User: What surface does this binder cover? The target is the catalytic domain of Map kinase phosphatase 5 from Cantharellus anzutake, and the design is a 68-residue minibinder.

Target: PLSRIAPGLYLGNSTAAEDTRLLQSLGITHVLNVTEELPMVEWAPSMRITLADMAHANLLDTFEDALGFIDLALGDQRDVKAFTNARGILVHCLMGRSRSASIIIAYIMRKYKLNYRAAHTYVHSKRPIIWPNLGFVNQLNLWGEWGCKVDRES

Starting binder: ETEEEKEAKRLIARLSRLIDEVQAFSKAHPGKVTASLRRYDTRLVIAKVAVMFELERLERERRRREAQ

Folding the sequences together gives this model.
């Protein structure tokens, strides 16, 4: 239901998102909901990324907002004023296998300068059930080819 | 920048070179990519990320000291 990918960074399913007491005990202060169908949590700062788990859904267009929210939640470690307390974020979708996993992979790729294969390998080692759909895989490879920047053409 | 940060950066560079070598071999010789080689590649990636986490912690700690 819930996997820790990095310090403060968690990937999970809908059951994890509903377990408020667990999330609070882990120090999670922000929730990123990567679905069009699931309700938003009310007890914490949260953002919705409206995304269907379909190969033709535009994952790349979500990265600016999604990765920005993750950065906000974890604090910019180069900006001392934003860095006051440890924070945590849950990134979830329905199953924690494709939509949210793809966002996590994109974040890991950008932050740690890994190509898709390496980032997927790392995230899979923490959550073996991840299985981004093929369209998302193609878009994540393109993301890596662009140096983890999105050309806002959309 | 501390000596610990410099050492972490050197280790990251070394791990990156090893990962690149494994990937180059795998690309040049796809029929020779064994389960053992894939496990080795996985361990290198995990190690690199772990050191990058430690470097991030060290940089954060230094910046905190400098802001005081």
């Amino acid at each position: 239901p819930l996997s820790r990918i990095a310090p403060g960074l968690y990937l999970g399913n809908s059951t994890a998102a509903e377990d408020t007491r667990l999330l609070q005990s882990l120090g999670i202060t922000h929730v990123l909901n990567v679905t069009e169908e699931l309700p938003m949590v009310e007890w914490a700062p949260s953002m919705r990324i409206t995304l269907a788990d379909m190969a033709h859904a535009n994952l790349l267009d979500t990265f600016e907002d999604a990765l920005g929210f993750i950065d906000l939640a974890l604090g910019d470690q180069r900006d001392v004023k934003a860095f006051t307390n440890a924070r945590g974020i849950l990134v979830h979708c329905l199953m924690g296998r494709s939509r949210s996993a793809s966002i996590i992979i994109a974040y890991i790729m950008r932050k740690y300068k890994l190509n898709y294969r390496a980032a997927h390998t790392y995230v899979h080692s923490k959550r073996p059930i991840i299985w981004p759909n093929l369209g998302f895989v193609n878009q994540l490879n393109l993301w890596g080819e662009w140096g983890c920047k999105v050309d806002r053409e959309s | 920048e501390t000596e610990e940060e410099k050492e972490a950066k050197r280790l990251i560079a070394r791990l990156s070179r090893l990962i690149d070598e494994v990937q180059a071999f795998s690309k040049a010789h796809p029929g020779k990519v064994t389960a053992s080689l894939r496990r080795y590649d996985t361990r290198l990636v995990i190690a690199k990320v772990a050191v990058m986490f430690e470097l991030e912690r060290l940089e954060r700690e230094r910046r905190r000291r400098e802001a005081q």

Expert: It covers a largely helical patch, running from the target's Lys111 and Tyr112 past Leu114 to Arg117, Ala118, Thr121 and Tyr122. The binder's second helix supplies most of the contacts, and its first helix adds Gln23. Every structure and binding effect described here is a computational prediction.

User: Call the best design so far the parent. What does Ile46Thr do in the first trial?

Expert: Predicted affinity is essentially unchanged, so the parent stays. Ile46, on the second helix, only grazes the target's Tyr122 and Ser125, as does the smaller, more polar threonine. Elsewhere, a new salt bridge from the binder's Glu59 to the target's Arg78 brings no net benefit.

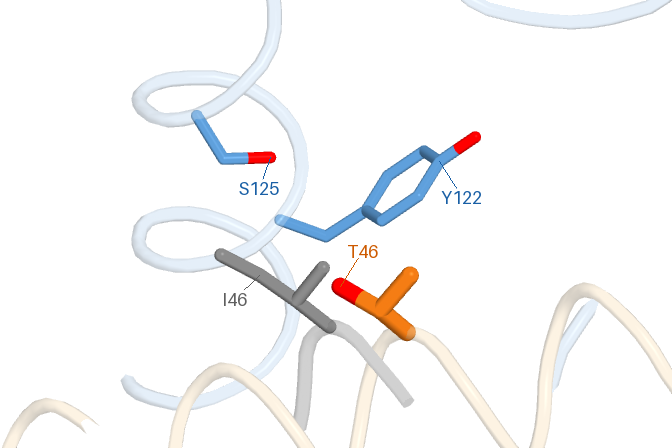
Ile46Thr beside Tyr122 and Ser125, with the old side chain gray, the new one orange and target residues blue. Dashes in these pictures mark polar contacts in a single prediction; some don't hold up in repeat predictions, and the text doesn't count them.

User: What about Val33Tyr + Asp41Glu?

Expert: This pair is expected to enhance affinity greatly, and it becomes the parent. On the second helix, Asp41 hardly reaches the target's Arg117, whereas the longer glutamate lies against it and forms a salt bridge. The binder's Ser26 also gains a hydrogen bond to Arg117. Loop position 33 has no lasting target contact with either residue. The extra reach at 41 is a plausible cause, but neither mutation is tested alone.

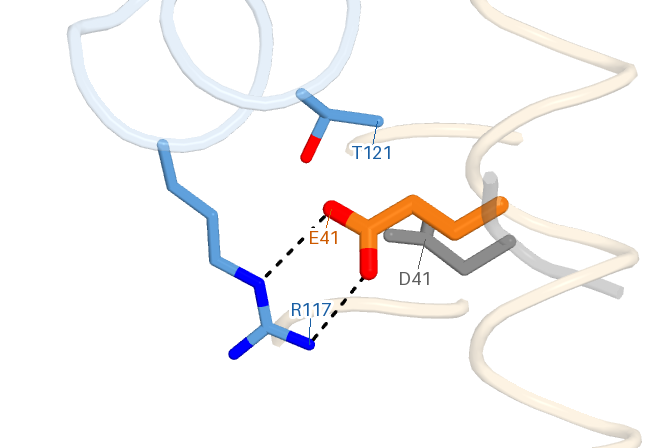
Asp41Glu with the target's Arg117 and Thr121.

User: How does Gln23Leu fare?

Expert: The modelled interaction is about as strong as before, and the mutation is not kept. Gln23 hydrogen-bonds to the target's Asn115 and rests against Arg117, while leucine only packs against Asn115. The binder's Tyr33 now packs and hydrogen-bonds with Arg117, which may offset the loss.

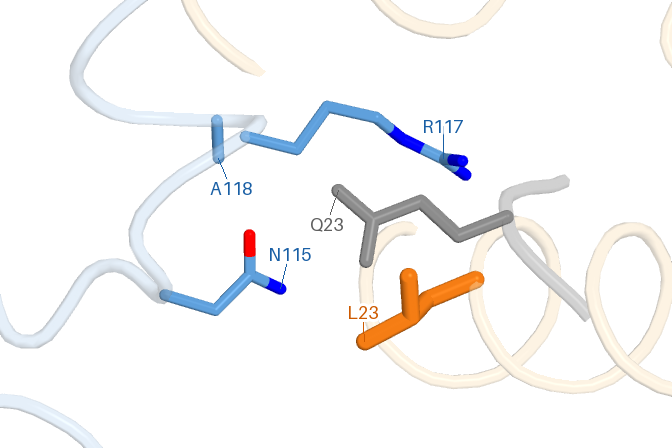
Gln23Leu near the target's Asn115, Arg117 and Ala118.

User: And Arg38Leu + Glu56Ile?

Expert: Together they are predicted to destabilize the complex severely, so the parent stands. Both sit on the second helix, where Arg38 has no stable target contact and Glu56 forms a salt bridge with the target's Lys111. Isoleucine cannot pair with that charge, making it the likelier culprit, but the variant has no reliable pose to inspect.

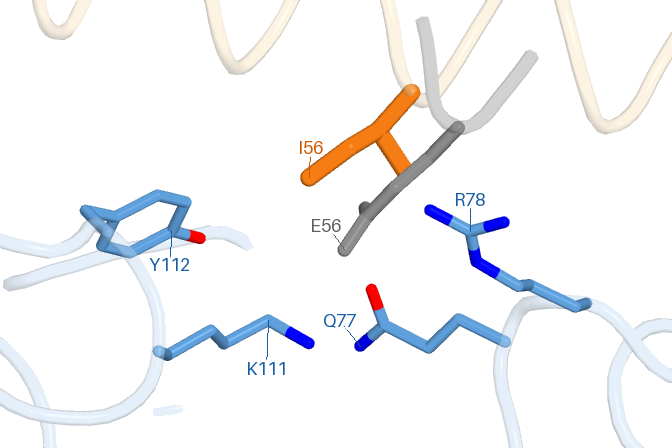
Glu56Ile with the target's Gln77, Arg78, Lys111 and Tyr112.

User: What happens with Glu41Tyr?

Expert: The modelled interaction gets stronger, and this design is the new parent. Tyrosine gives up the salt bridge to the target's Arg117, but its ring lies against Arg117, Ala118 and Thr121, and it hydrogen-bonds to the backbone of Ala118. The binder's Tyr33 also engages Arg117. Broader packing with a polar anchor seems to be worth more here than the charge pair.

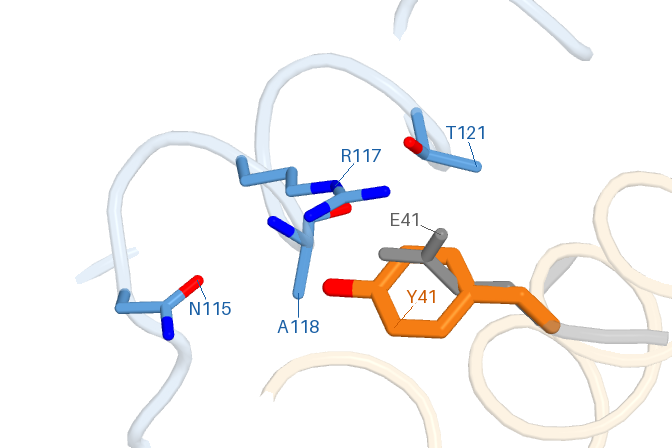
Glu41Tyr among the target's Asn115, Arg117, Ala118 and Thr121.

User: Does Met52Val change anything?

Expert: It has no appreciable effect on predicted affinity, and the parent keeps Met52. Both side chains sit against the target's Tyr112 from the second helix, so this contact apparently does not need methionine's length.

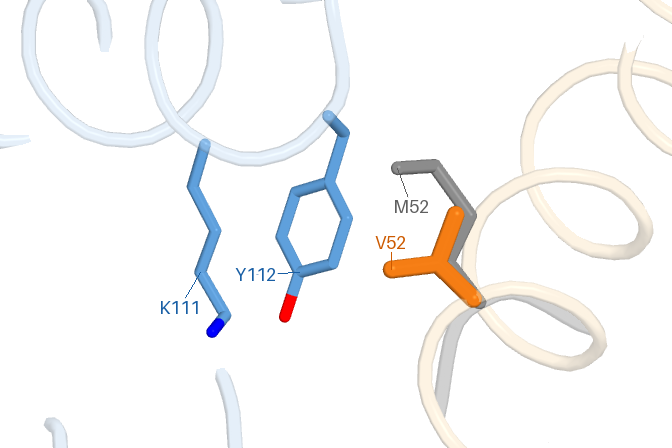
Met52Val beside the target's Lys111 and Tyr112.

User: What does Glu56Arg + Arg64Lys do?

Expert: It is expected to reduce affinity sharply and is discarded. In the parent, Glu56 pairs with the target's Lys111 and packs against Arg78, while Arg64, further along the helix, just brushes Val80. Arginine at 56 would put a positive charge between two others. Repulsion is a reasonable guess, though the variant's placement is uncertain and the mutations are not separated.

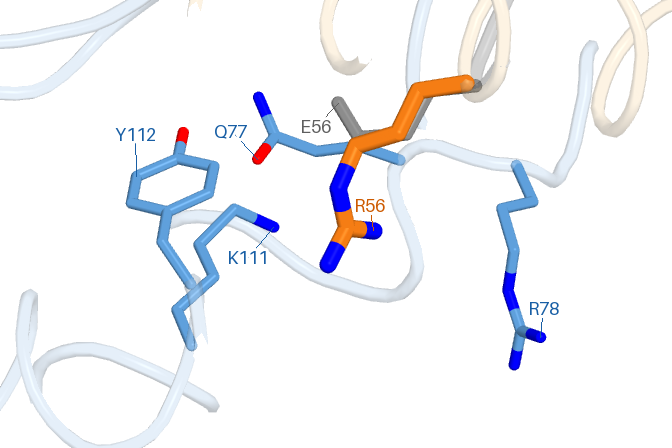
Glu56Arg laid onto the parent's pose, with the target's Gln77, Arg78, Lys111 and Tyr112.

User: And Glu56Met + Arg63Tyr?

Expert: The modelled interaction gets much weaker, so neither is carried forward. Methionine cannot make Glu56's salt bridge to the target's Lys111. Tyrosine removes the charge of Arg63, which pairs with the target's Asp76 and, despite the nearby like charge, packs against Arg78 and hydrogen-bonds to its backbone. Either loss could matter, and no dependable pose emerges to distinguish them.

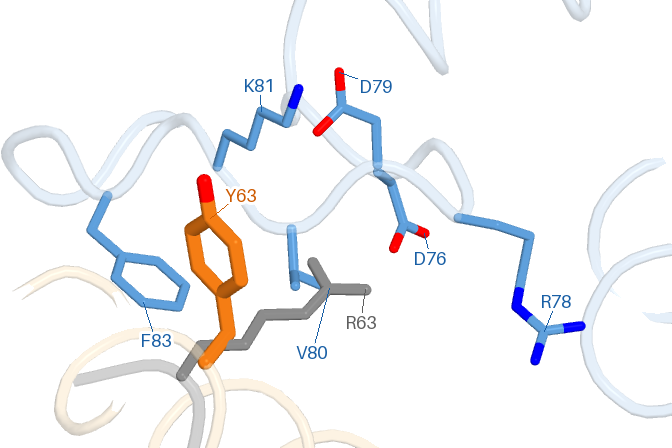
Arg63Tyr near the target's Asp76, Arg78, Asp79, Val80, Lys81 and Phe83.

User: How about Tyr33Val + Tyr41Phe?

Expert: These are predicted to destabilize the complex, and the parent retains both tyrosines. Valine loses Tyr33's packing and hydrogen bond with the target's Arg117. Phenylalanine preserves the ring contacts at 41 but has no hydroxyl for the backbone of Ala118. The binder's Gln23 and Ser26 also let go of Arg117, so the cost may be spread across this whole cluster.

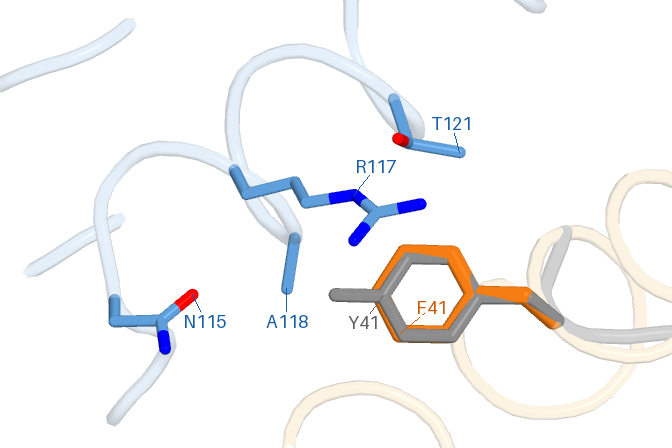
Tyr41Phe with the target's Asn115, Arg117, Ala118 and Thr121.

User: What if the pair is Tyr41Phe + Val45Thr?

Expert: A large reduction in affinity is expected, and the parent is unchanged. Phe41 again lacks the backbone hydrogen bond. Val45, a helical turn away, fits against the target's Leu114, Ala118 and Tyr122, but threonine keeps only Ala118, and the binder's Tyr33 loses Arg117. A hydroxyl probably suits that nonpolar patch poorly, although this trial does not isolate it.

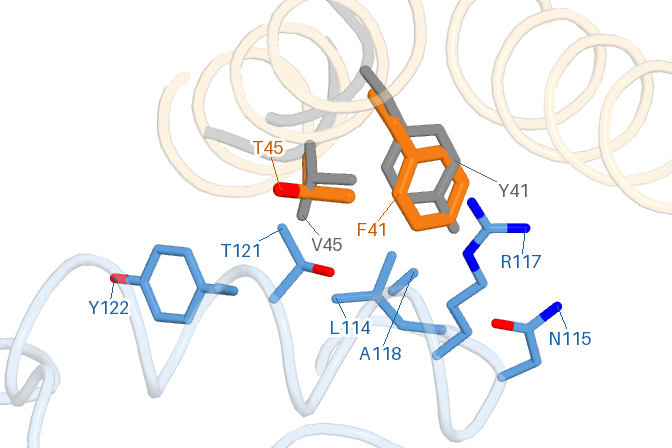
Tyr41Phe + Val45Thr with the target's Leu114, Asn115, Arg117, Ala118, Thr121 and Tyr122.

User: What is the result of Gln23Met?

Expert: It is predicted to destabilize the complex markedly and is dropped. Methionine still touches the target's Arg117 but cannot keep the hydrogen bond to Asn115. Other contacts go too, including the binder's Ser26 with Arg117 and Val45 with Leu114. Leucine also lacks that hydrogen bond and is tolerated in an earlier parent, so the wider disturbance or the changed surroundings may account for the difference.

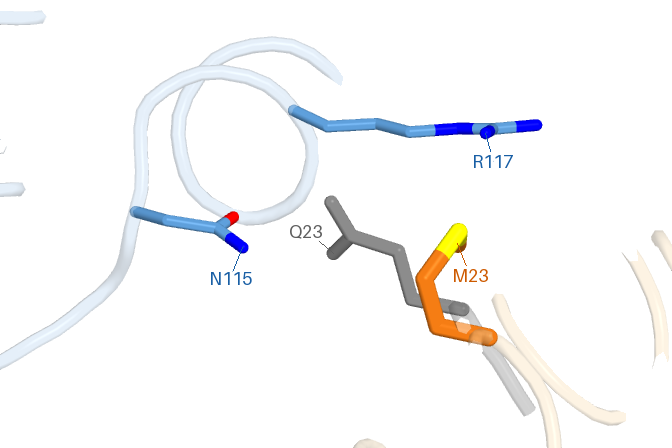
Gln23Met beside the target's Asn115 and Arg117.

User: And Glu56Asn on its own?

Expert: The modelled interaction becomes far weaker, so Glu56 stays. Shorter and uncharged, asparagine scarcely reaches the target's Lys111, losing both the salt bridge and the packing against Arg78. The binder's Phe53 also leaves the target's Ala6 and Tyr112. As a single mutation, this is the clearest evidence that position 56 benefits from glutamate's charge, reach or both.

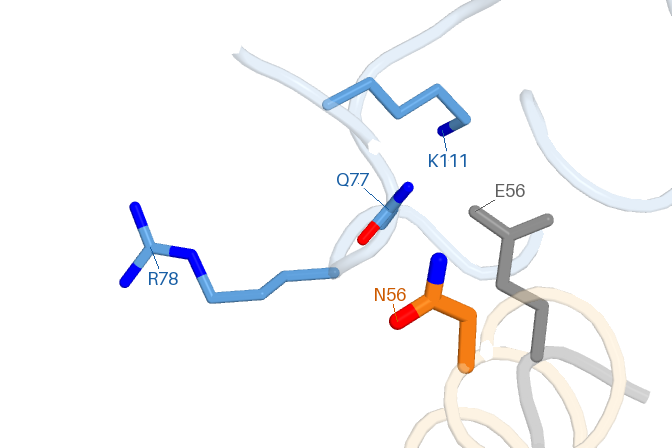
Glu56Asn with the target's Gln77, Arg78 and Lys111.

User: What does Met52Asn do?

Expert: Expected affinity holds about level, and the parent remains. Asparagine rests against the target's Tyr112 as methionine does. The binder's Glu56 gains a hydrogen bond to Tyr112, while some contacts with the target's Gln77 and Arg78 disappear. Position 52 seems to accept polar and nonpolar side chains alike.

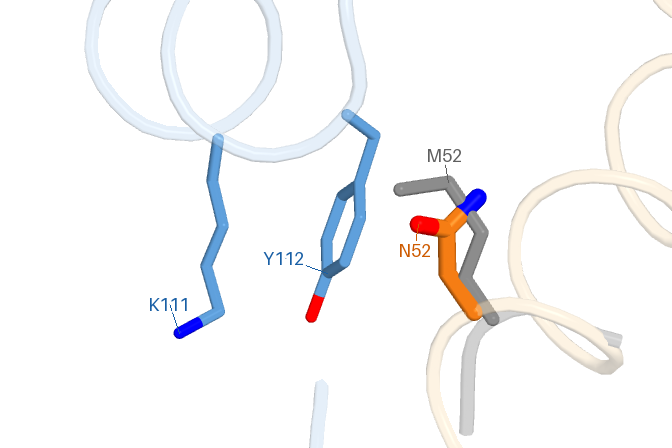
Met52Asn beside the target's Lys111 and Tyr112.

User: How does Thr42Asn + Glu56Thr turn out?

Expert: The pair is expected to reduce affinity and is not adopted. Asn42, on the second helix, keeps threonine's contact with the target's Thr121. Thr56 touches Lys111 and hydrogen-bonds to Tyr112, but has no salt bridge. The binder shifts, bringing its Ile46 against the target while its Gln23 and Ser26 lose their hydrogen bonds. The new contacts may explain why the loss is milder than with other replacements of Glu56.

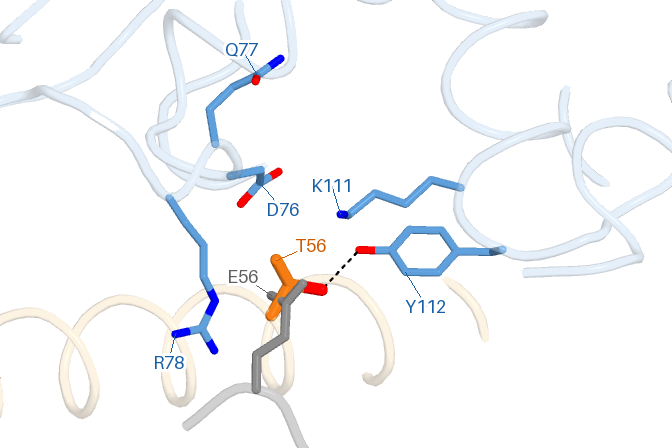
Glu56Thr near the target's Asp76, Gln77, Arg78, Lys111 and Tyr112.

User: What about Arg60Lys?

Expert: The modelled interaction gets weaker, so the parent keeps arginine. From the second helix, Arg60 hydrogen-bonds to the backbone of the target's Gln77 and spreads across Gln77, Arg78, Asp79, Val80 and Phe83. Lysine only skims Gln77, and the binder's Arg63 loses its salt bridge to Asp76. Since the charge is the same, arginine's broad, flat guanidinium group is probably what counts.

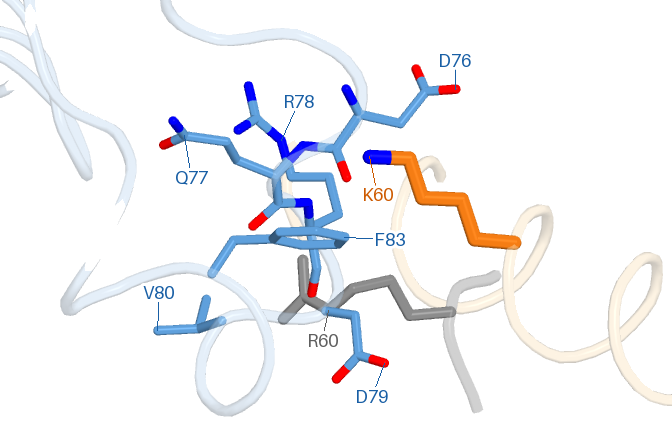
Arg60Lys with the target's Asp76, Gln77, Arg78, Asp79, Val80 and Phe83.

User: And Phe53Asp?

Expert: It is predicted to stabilize the complex, and it becomes the parent. Phe53, on the second helix, lies against the target's Ala6, Pro7 and Tyr112. Aspartate gives up the first two but stays against Tyr112 and adds a hydrogen bond to it. That bond may outweigh the lost packing, even with the salt bridge between the binder's Arg63 and the target's Asp76 also gone.

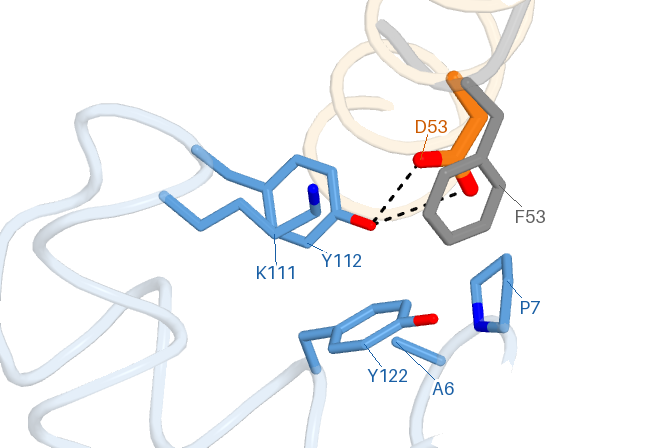
Phe53Asp with the target's Ala6, Pro7, Lys111, Tyr112 and Tyr122.

User: Which design is best overall?

Expert: The one carrying Val33Tyr + Asp41Tyr + Phe53Asp, with position 41 reached by way of glutamate. It is expected to enhance affinity greatly over the start, and its interface is modelled with confidence.

Final binder: ETEEEKEAKRLIARLSRLIDEVQAFSKAHPGKYTASLRRYYTRLVIAKVAVMDELERLERERRRREAQ

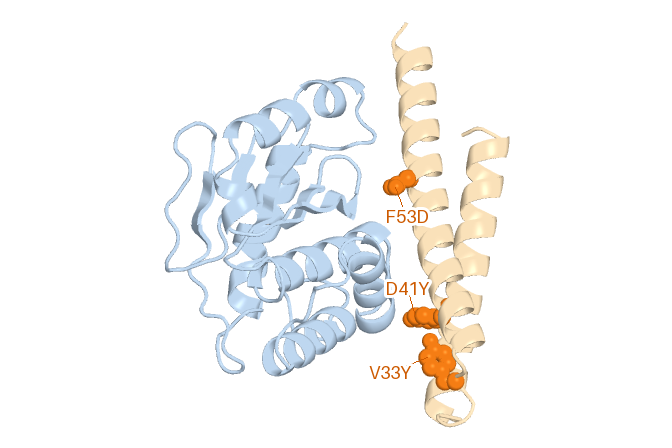
The whole final complex, with the target pale blue, the binder pale orange and side chains that differ from the start as orange spheres.

User: So what does this target want from a binder?

Expert: The predictions favor surrounding the target's Arg117 with packing and hydrogen bonds from the binder's Gln23, Ser26 and Tyr33, along with a tyrosine at 41 that also bonds to the backbone of Ala118. In the middle, they favor a nonpolar Val45 against Leu114, Ala118 and Tyr122, though that evidence comes from a paired mutation. Further along, they favor aspartate at 53 to bond with the target's Tyr112, glutamate at 56 to pair with Lys111, and arginine at 60 to lie across the region from Gln77 to Phe83.

Binder positions 46 and 52 tolerate the replacements tried. The predictions argue against methionine at 23, lysine at 60 and combinations that strip the hydroxyl from Tyr41. Most consistently, they argue against giving up Glu56, since every variant without it has lower predicted affinity.